Substitutions in a minibinder for a pyrophosphokinase

The target is 2-amino-4-hydroxy-6-hydroxymethyldihydropteridine pyrophosphokinase from Spirochaetota.

Target sequence: MEVVTLGLGANRSFNNSSPVQTLLLAVRALRTVLSDLRFSSVYQTGALYVTDQADFYNMIVRGGFEGSPQTLLSCIHDIENRYGRDRSQEVRNGPRTLDIDIELFGNTLVHQKNLIIPHERMLERAFVLVPLVEILRNSADTERSGLSLYESCLEREAVSAQKISKFLDAAEFQAQL

Starting binder sequence: EDESDATIFLFMLEALQDYLETGKLPKIQIDEEDFEAIIENRGGEFYEEYGSETKEAAKKFFEYLKSRGLLRKRRR

Folding the sequences together gives this model.
């Protein structure tokens, strides 16, 4: 069993669910896949705003997983298909309302055509690092592997310039599960 | 772009540090040749913050893992 770290992102939903409702559904599904599941607050990312639909919301989920990274990827795809697929078929990459990325899989390094772990962009993304640091700071010292690396990455200008703010605290998210 | 290898390289260094502190070896699902190529990484510019010493450490770790038979190609 390995402790895995997943990045969840949601926007205005298929089926009229809010982004937070989409994240709640995803976390409920992930409870059946991961043991001892923990999660961060929900953060709103401030992309360069051109319209009112800059409502992308991110959180980190961590928990124990029994299986291979490839099995986890399959589980994630099933959850994304169930809760995050737009039924429109006009575009090959039709609009998504839910994305789940594998950020970390214990200390495992994977470099395959369709699976790279750790996630190749995690160290440049505030919407990964901010919630991840939140979880790690609230964890026992033995569970904080990588914290100093992530904190140093957040100090880089390319990352610190990214707009991100807490939208829904972890306790409030828990209350709605 | 060349930054796709930077993250795995940094985590190779983290795995080395963990090994030195705890004796725990990482699980690696990377072909031996790909692992070597990531360490030799042609993106030297974006690794400048970490310096040549970190690249040297990653090379030594690779050779150590290889000498222990801990890096094998998945064949068949």
């Amino acid at each position: 069993m390995e402790v895995v770290t997943l990045g969840l992102g949601a926007n205005r939903s298929f089926n009229n669910s809010s982004p937070v409702q989409t994240l709640l559904l995803a976390v409920r599904a992930l409870r059946t896949v991961l043991s001892d599941l923990r999660f961060s607050s929900v953060y709103q990312t401030g992309a360069l705003y051109v319209t009112d639909q800059a409502d992308f919301y991110n959180m980190i989920v961590r928990g124990g997983f029994e299986g291979s990274p490839q099995t986890l990827l399959s589980c994630i795809h099933d959850i994304e298909n169930r809760y995050g697929r737009d039924r429109s078929q006009e575009v090959r990459n039709g609009p998504r309302t839910l994305d789940i990325d594998i950020e970390l899989f214990g200390n495992t390094l994977v470099h395959q055509k369709n699976l790279i772990i750790p996630h190749e962009r995690m160290l440049e993304r505030a919407f990964v690092l901010v919630p991840l640091v939140e979880i790690l700071r609230n964890s026992a010292d033995t569970e904080r592997s990588g914290l100093s690396l992530y904190e140093s990455c957040l100090e880089r200008e390319a990352v610190s310039a990214q707009k991100i703010s807490k939208f829904l605290d972890a306790a409030e998210f828990q209350a709605q599960l | 772009e060349d930054e796709s290898d930077a993250t795995i390289f940094l985590f190779m260094l983290e795995a080395l540090q963990d090994y030195l502190e705890t004796g725990k070896l990482p699980k690696i699902q990377i072909d031996e040749e790909d692992f070597e190529a990531i360490i030799e990484n042609r993106g030297g510019e974006f690794y400048e913050e970490y310096g040549s010493e970190t690249k040297e450490a990653a090379k030594k770790f690779f050779e150590y893992l290889k000498s222990r038979g801990l890096l094998r190609k998945r064949r068949r």

All structures and changes in binding described here come from computational prediction, not from experiment.

Let's talk about L25I/K27Y. The binder's loop residue L25 makes a backbone hydrogen bond to target N107, while K27, in its strand, forms a salt bridge with target E2, rests on T108 and pairs backbones with L109. The substitutions are predicted to hurt binding badly, so the starting design remains the baseline. No reliable bound structure emerges. Tyrosine cannot keep the salt bridge, and branched isoleucine may strain the loop, but their effects cannot be separated.

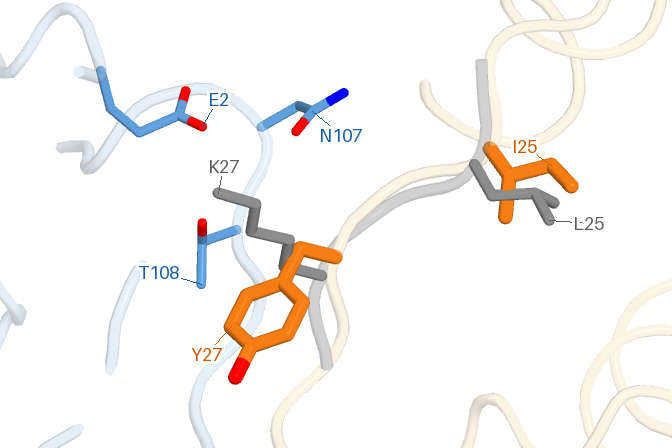
L25I/K27Y near target E2, N107 and T108, with old side chains in gray, new ones in orange and target residues in blue. Dashes in these pictures mark polar contacts in a single prediction; a bond that most other predictions lack is treated as absent in the text.

In the binder's first helix, E14 lies against target L149. Adding E14Q should make predicted binding much tighter, and it enters the baseline. Q14 sits against target G146, and binder D18 gains a hydrogen bond to target S145, amid smaller shifts elsewhere. A neutral amide is probably easier than a charged carboxylate to shield from water beside this uncharged patch.

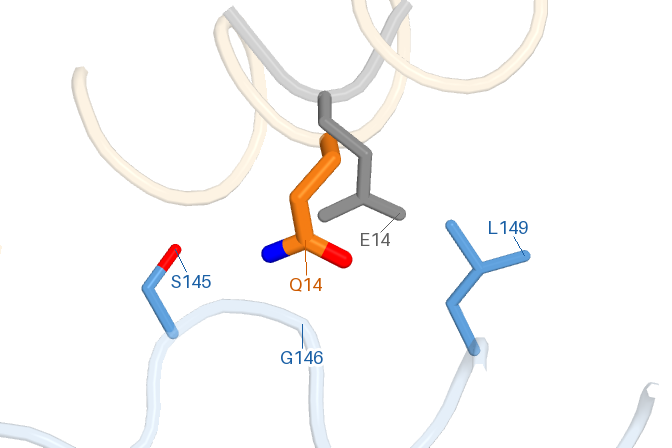
E14Q with target S145, G146 and L149.

Next is I30L, in the loop after the binder's strand, where isoleucine touches target L109, V110 and H111. Introducing it is expected to lower binding sharply, and I30 stays. Leucine keeps target L109 and H111 but loses V110, and a new salt bridge between binder E49 and target R156 does not compensate. The two side chains are isomers, so the position of the branch likely matters.

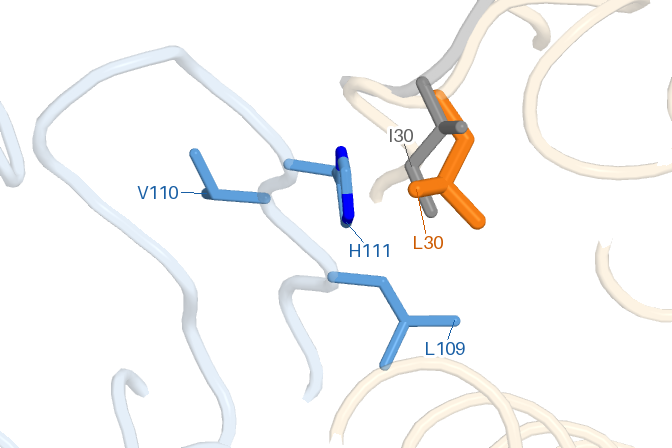
I30L with target L109, V110 and H111.

Consider Q14L, which replaces the glutamine resting on target G146. It is predicted to hurt binding and is dropped. Leucine still touches G146, but binder F11 loses contact with target L149. Removing the charge is apparently only part of what this position needs, and glutamine's polar tip or longer reach may also count.

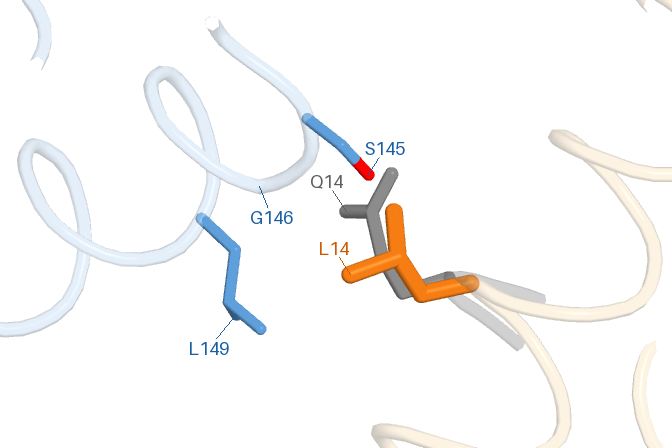
Q14L with target S145, G146 and L149.

I30F puts an aromatic ring in place of the isoleucine lying on target L109, V110 and H111. Adding it should make modelled binding weaker, so the baseline holds. Phenylalanine keeps those neighbors, but binder I8 loses target H111. As with leucine, being hydrophobic seems insufficient without isoleucine's compact shape.

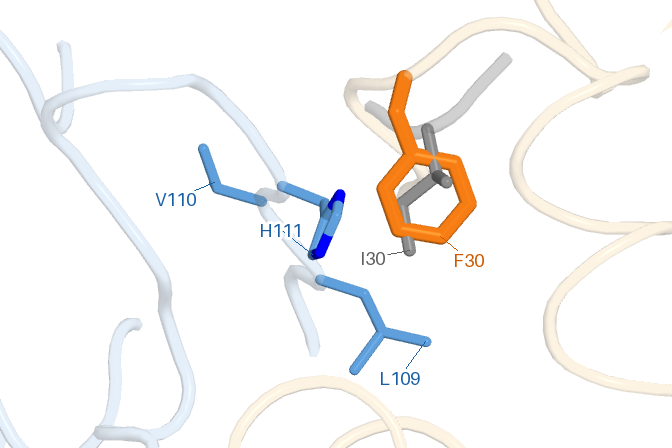
I30F with target L109, V110 and H111.

L25Y changes only the binder residue whose backbone bonds to target N107. Introducing it is predicted to lower binding greatly, and it is set aside. The model finds no dependable placement for the binder, leaving no contacts to interpret. Since the original bond uses the backbone, the leucine side chain may matter by holding the loop in shape.

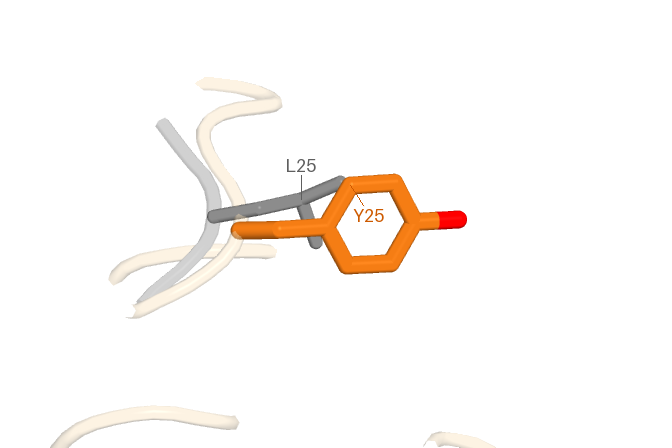
L25Y, with no target residue near enough to be drawn.

Now take S4Y/D18Q, both in the first helix. Binder S4 hydrogen-bonds to target H111 and touches I116 and E120, while binder D18 bonds to target S145. The pair is predicted to hurt binding severely and is not kept. Y4 retains serine's partners, but Q18 loses the bond and only grazes target N107. Binder I8, L10 and F11 each lose a contact too. The bulky ring may displace the helix, though the lost bond could matter as much.

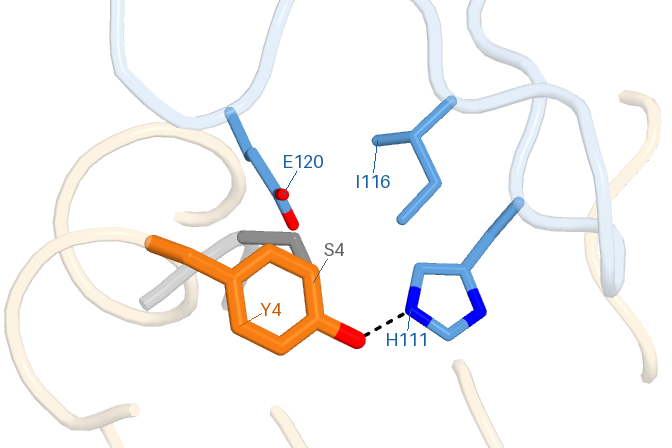
S4Y with target H111, I116 and E120.

K24R/L25F alters the loop before the binder's strand, where K24 brushes target E2 and N107, and L25 makes its backbone bond to N107. Adding the pair should make computed binding far weaker, so the baseline is unchanged. F25 keeps the bond, R24 still skims N107, and binder F35 loses target L109. These modest changes hardly explain the drop. Every variant lacking L25 has fared poorly, although only L25Y tests that position alone.

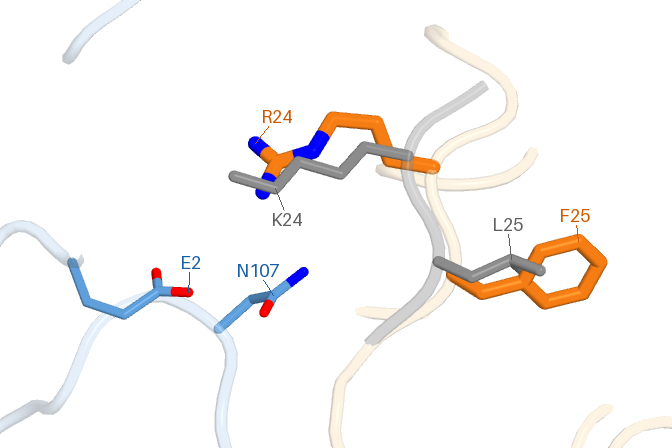
K24R/L25F with target E2 and N107.

Q14N shortens the side chain on target G146 by one carbon. Introducing it is expected to lower binding, and Q14 stays. Asparagine gains a hydrogen bond to target S145 but gives up G146. Taken with the glutamate and leucine results, this suggests that the site prefers a neutral, polar group at glutamine's length.

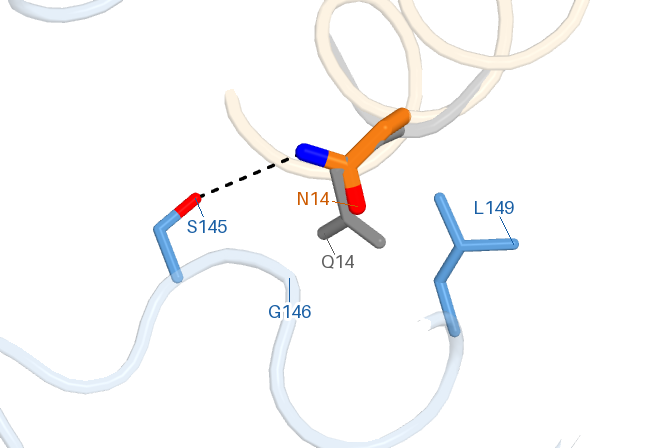
Q14N with target S145, G146 and L149.

Let's turn to D18E, which lengthens the binder side chain bonded to target S145. It is predicted to hurt binding and is discarded. Glutamate makes only glancing contact with target N107 and S145, and binder F35 loses target L109. The charge is unchanged, and the equally long glutamine also lost the bond, so aspartate's short reach probably provides the fit.

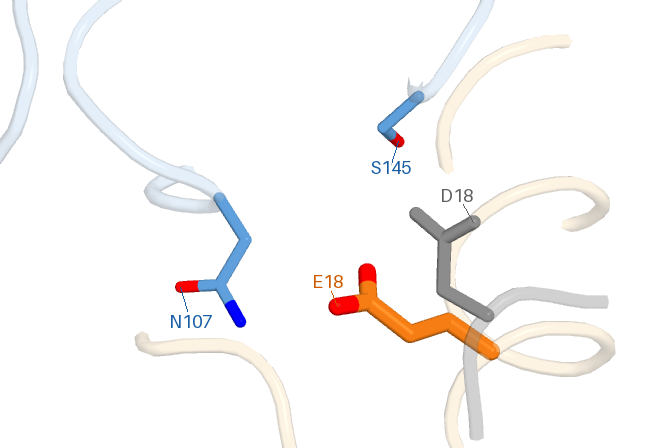
D18E with target N107 and S145.

P26Y/R72Y replaces two binder loop residues at the fringe of the interface, with P26 just reaching target N107 and R72 just reaching target Q112. Adding them should make predicted binding much weaker, and neither is retained. Y26 lies against target N107 and L109 and hydrogen-bonds to S145, while Y72 stays marginal. However, binder L25 loses its backbone bond to target N107. Proline's rigidity may organize this loop better than new contacts can, though R72Y could share the cost.

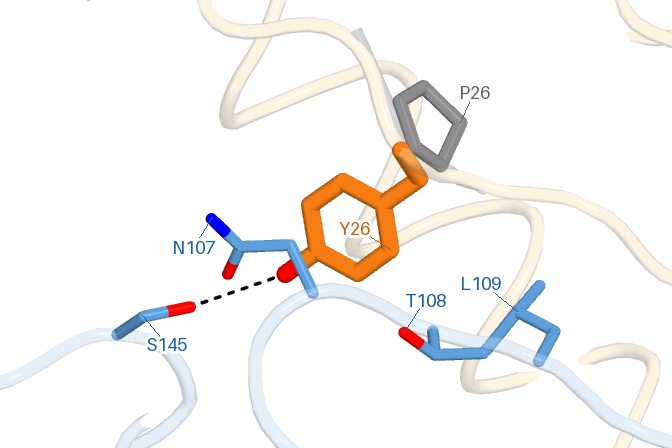
P26Y with target N107, T108, L109 and S145.

D5S changes a residue of the first helix that only brushes target H111. Introducing it is predicted to leave binding essentially intact, and the baseline keeps D5. Serine has no lasting contact with the target, and binder I28 slips off target L109 at little apparent cost. Position 5 seems to contribute little.

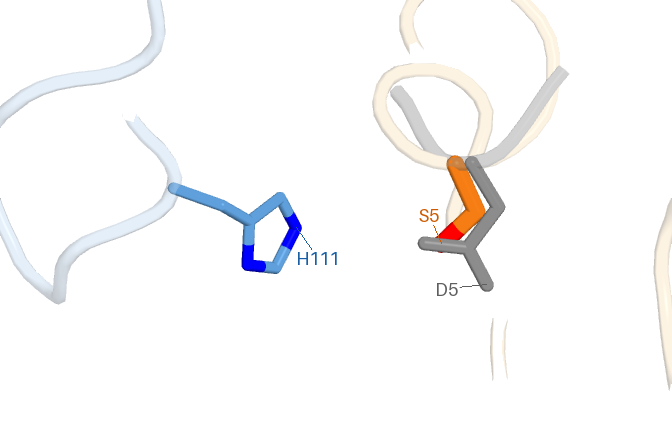
D5S with target H111.

Consider E3R, near the start of the same helix, where binder E3 touches target R121 but sits close to the like charge of target E124. It is predicted to help binding and joins E14Q in the baseline. Arginine lies against E124 and forms a salt bridge with it, and binder K27 gains a backbone bond to target N107. Turning repulsion into attraction is the likely benefit.

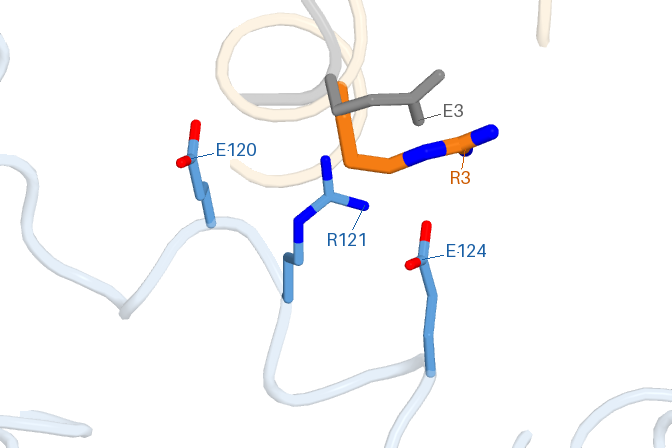
E3R with target E120, R121 and E124.

L10A/F11H changes the middle of that helix. Binder L10 touches target L123, and binder F11 nestles among target L104, P118, M122, L123, L149 and Y150. Adding the pair should make modelled binding tighter, and both are carried forward. A10 now touches target L149. H11 lets go of L104 and M122, keeps the rest and hydrogen-bonds to Y150. Binder T7 gains contact with target P118 and L123, and binder Y47 bonds to target E124. Smaller side chains may let the helix settle while histidine satisfies a polar partner, but neither substitution can be credited alone.

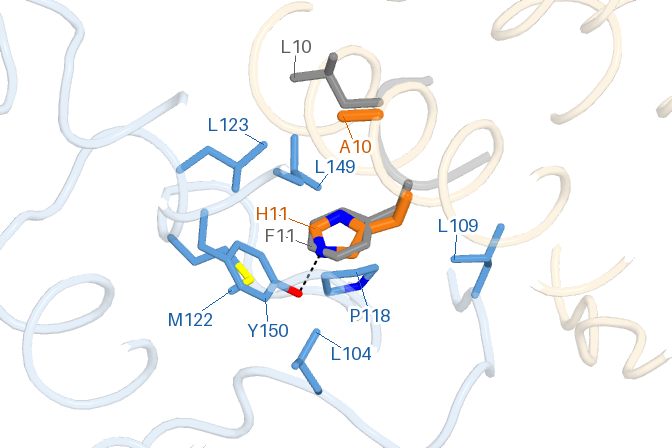
L10A/F11H with target L104, L109, P118, M122, L123, L149 and Y150.

E45Y changes a binder loop residue that has no stable contact with the target. Introducing it is expected to lower binding, so E45 remains. Tyrosine bonds to the backbone of target L123 and rests on R156, but binder Y47 loses its hold on target L123 and E124, including its hydrogen bond. The new ring appears to compete with a better-placed one.

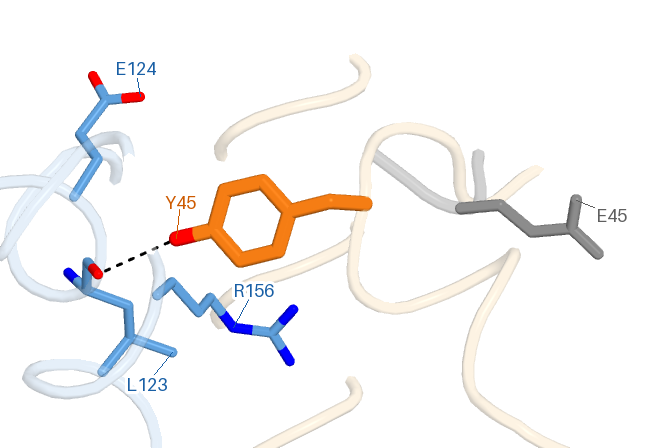
E45Y with target L123, E124 and R156, the old binder overlaid on the new pose.

Let's talk about Q29M/D31L. Binder Q29 touches target T108 and V110 and pairs backbones with L109 and H111, while binder D31 has no persistent partner. The pair is predicted to leave binding about the same and is not adopted. M29 reaches target P69 but loses the backbone bond to H111, and L31 remains unengaged. Binder H11 gains target M122, while binder K27 loses its salt bridge. The gains and losses may simply cancel.

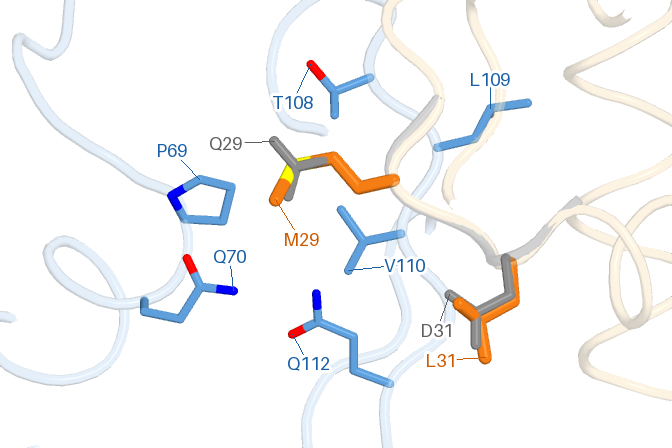
Q29M/D31L with target P69, Q70, T108, L109, V110 and Q112.

Q29N shortens that same strand residue, which spans target T108 and V110. Adding it should make predicted binding weaker, and Q29 stays. Asparagine preserves the backbone pairing and gains a hydrogen bond to target Q112, but loses T108, and binder Y47 comes away from target L123 and E124. Since methionine keeps T108 and appears tolerated, length may matter more here than the amide.

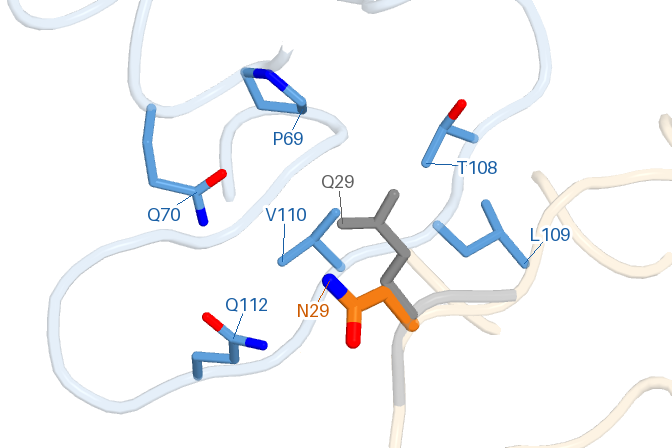
Q29N with target P69, Q70, T108, L109, V110 and Q112.

The best design overall carries E3R/L10A/F11H/E14Q. It is predicted to bind far better than the starting design, with a confidently modelled interface.

Final binder sequence: EDRSDATIFAHMLQALQDYLETGKLPKIQIDEEDFEAIIENRGGEFYEEYGSETKEAAKKFFEYLKSRGLLRKRRR

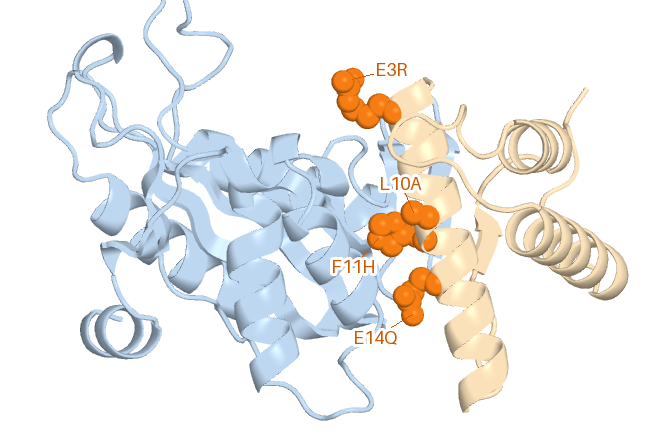
The final complex, with the target in pale blue, the binder in pale orange and the side chains changed from the start as orange spheres.

The predictions favor a binder that meets this target with a helix and a strand. Along the helix, they favor a positive side chain at position 3 facing target E124, glutamine at 14 against target G146, and a short aspartate at 18 for target S145. Small A10 and the polar ring of H11 are favored as a pair, with H11 lying among target P118, L123 and L149 and bonding to Y150.

Around the strand, the predictions favor keeping L25 and probably P26, with K27 reaching target E2 and backbone pairing along target L109 to H111. Position 29 seems to suit a long side chain, and position 30 prefers isoleucine to leucine or phenylalanine. Binder Y47 appears worth preserving against target L123 and E124.

The predictions disfavor acidic residues at binder positions 3 and 14, a longer side chain at 18, and aromatic rings at 25 or 45, and possibly at 4 and 26. New hydrogen bonds repeatedly accompany weaker predicted binding, so each gained contact needs to be weighed against what it displaces.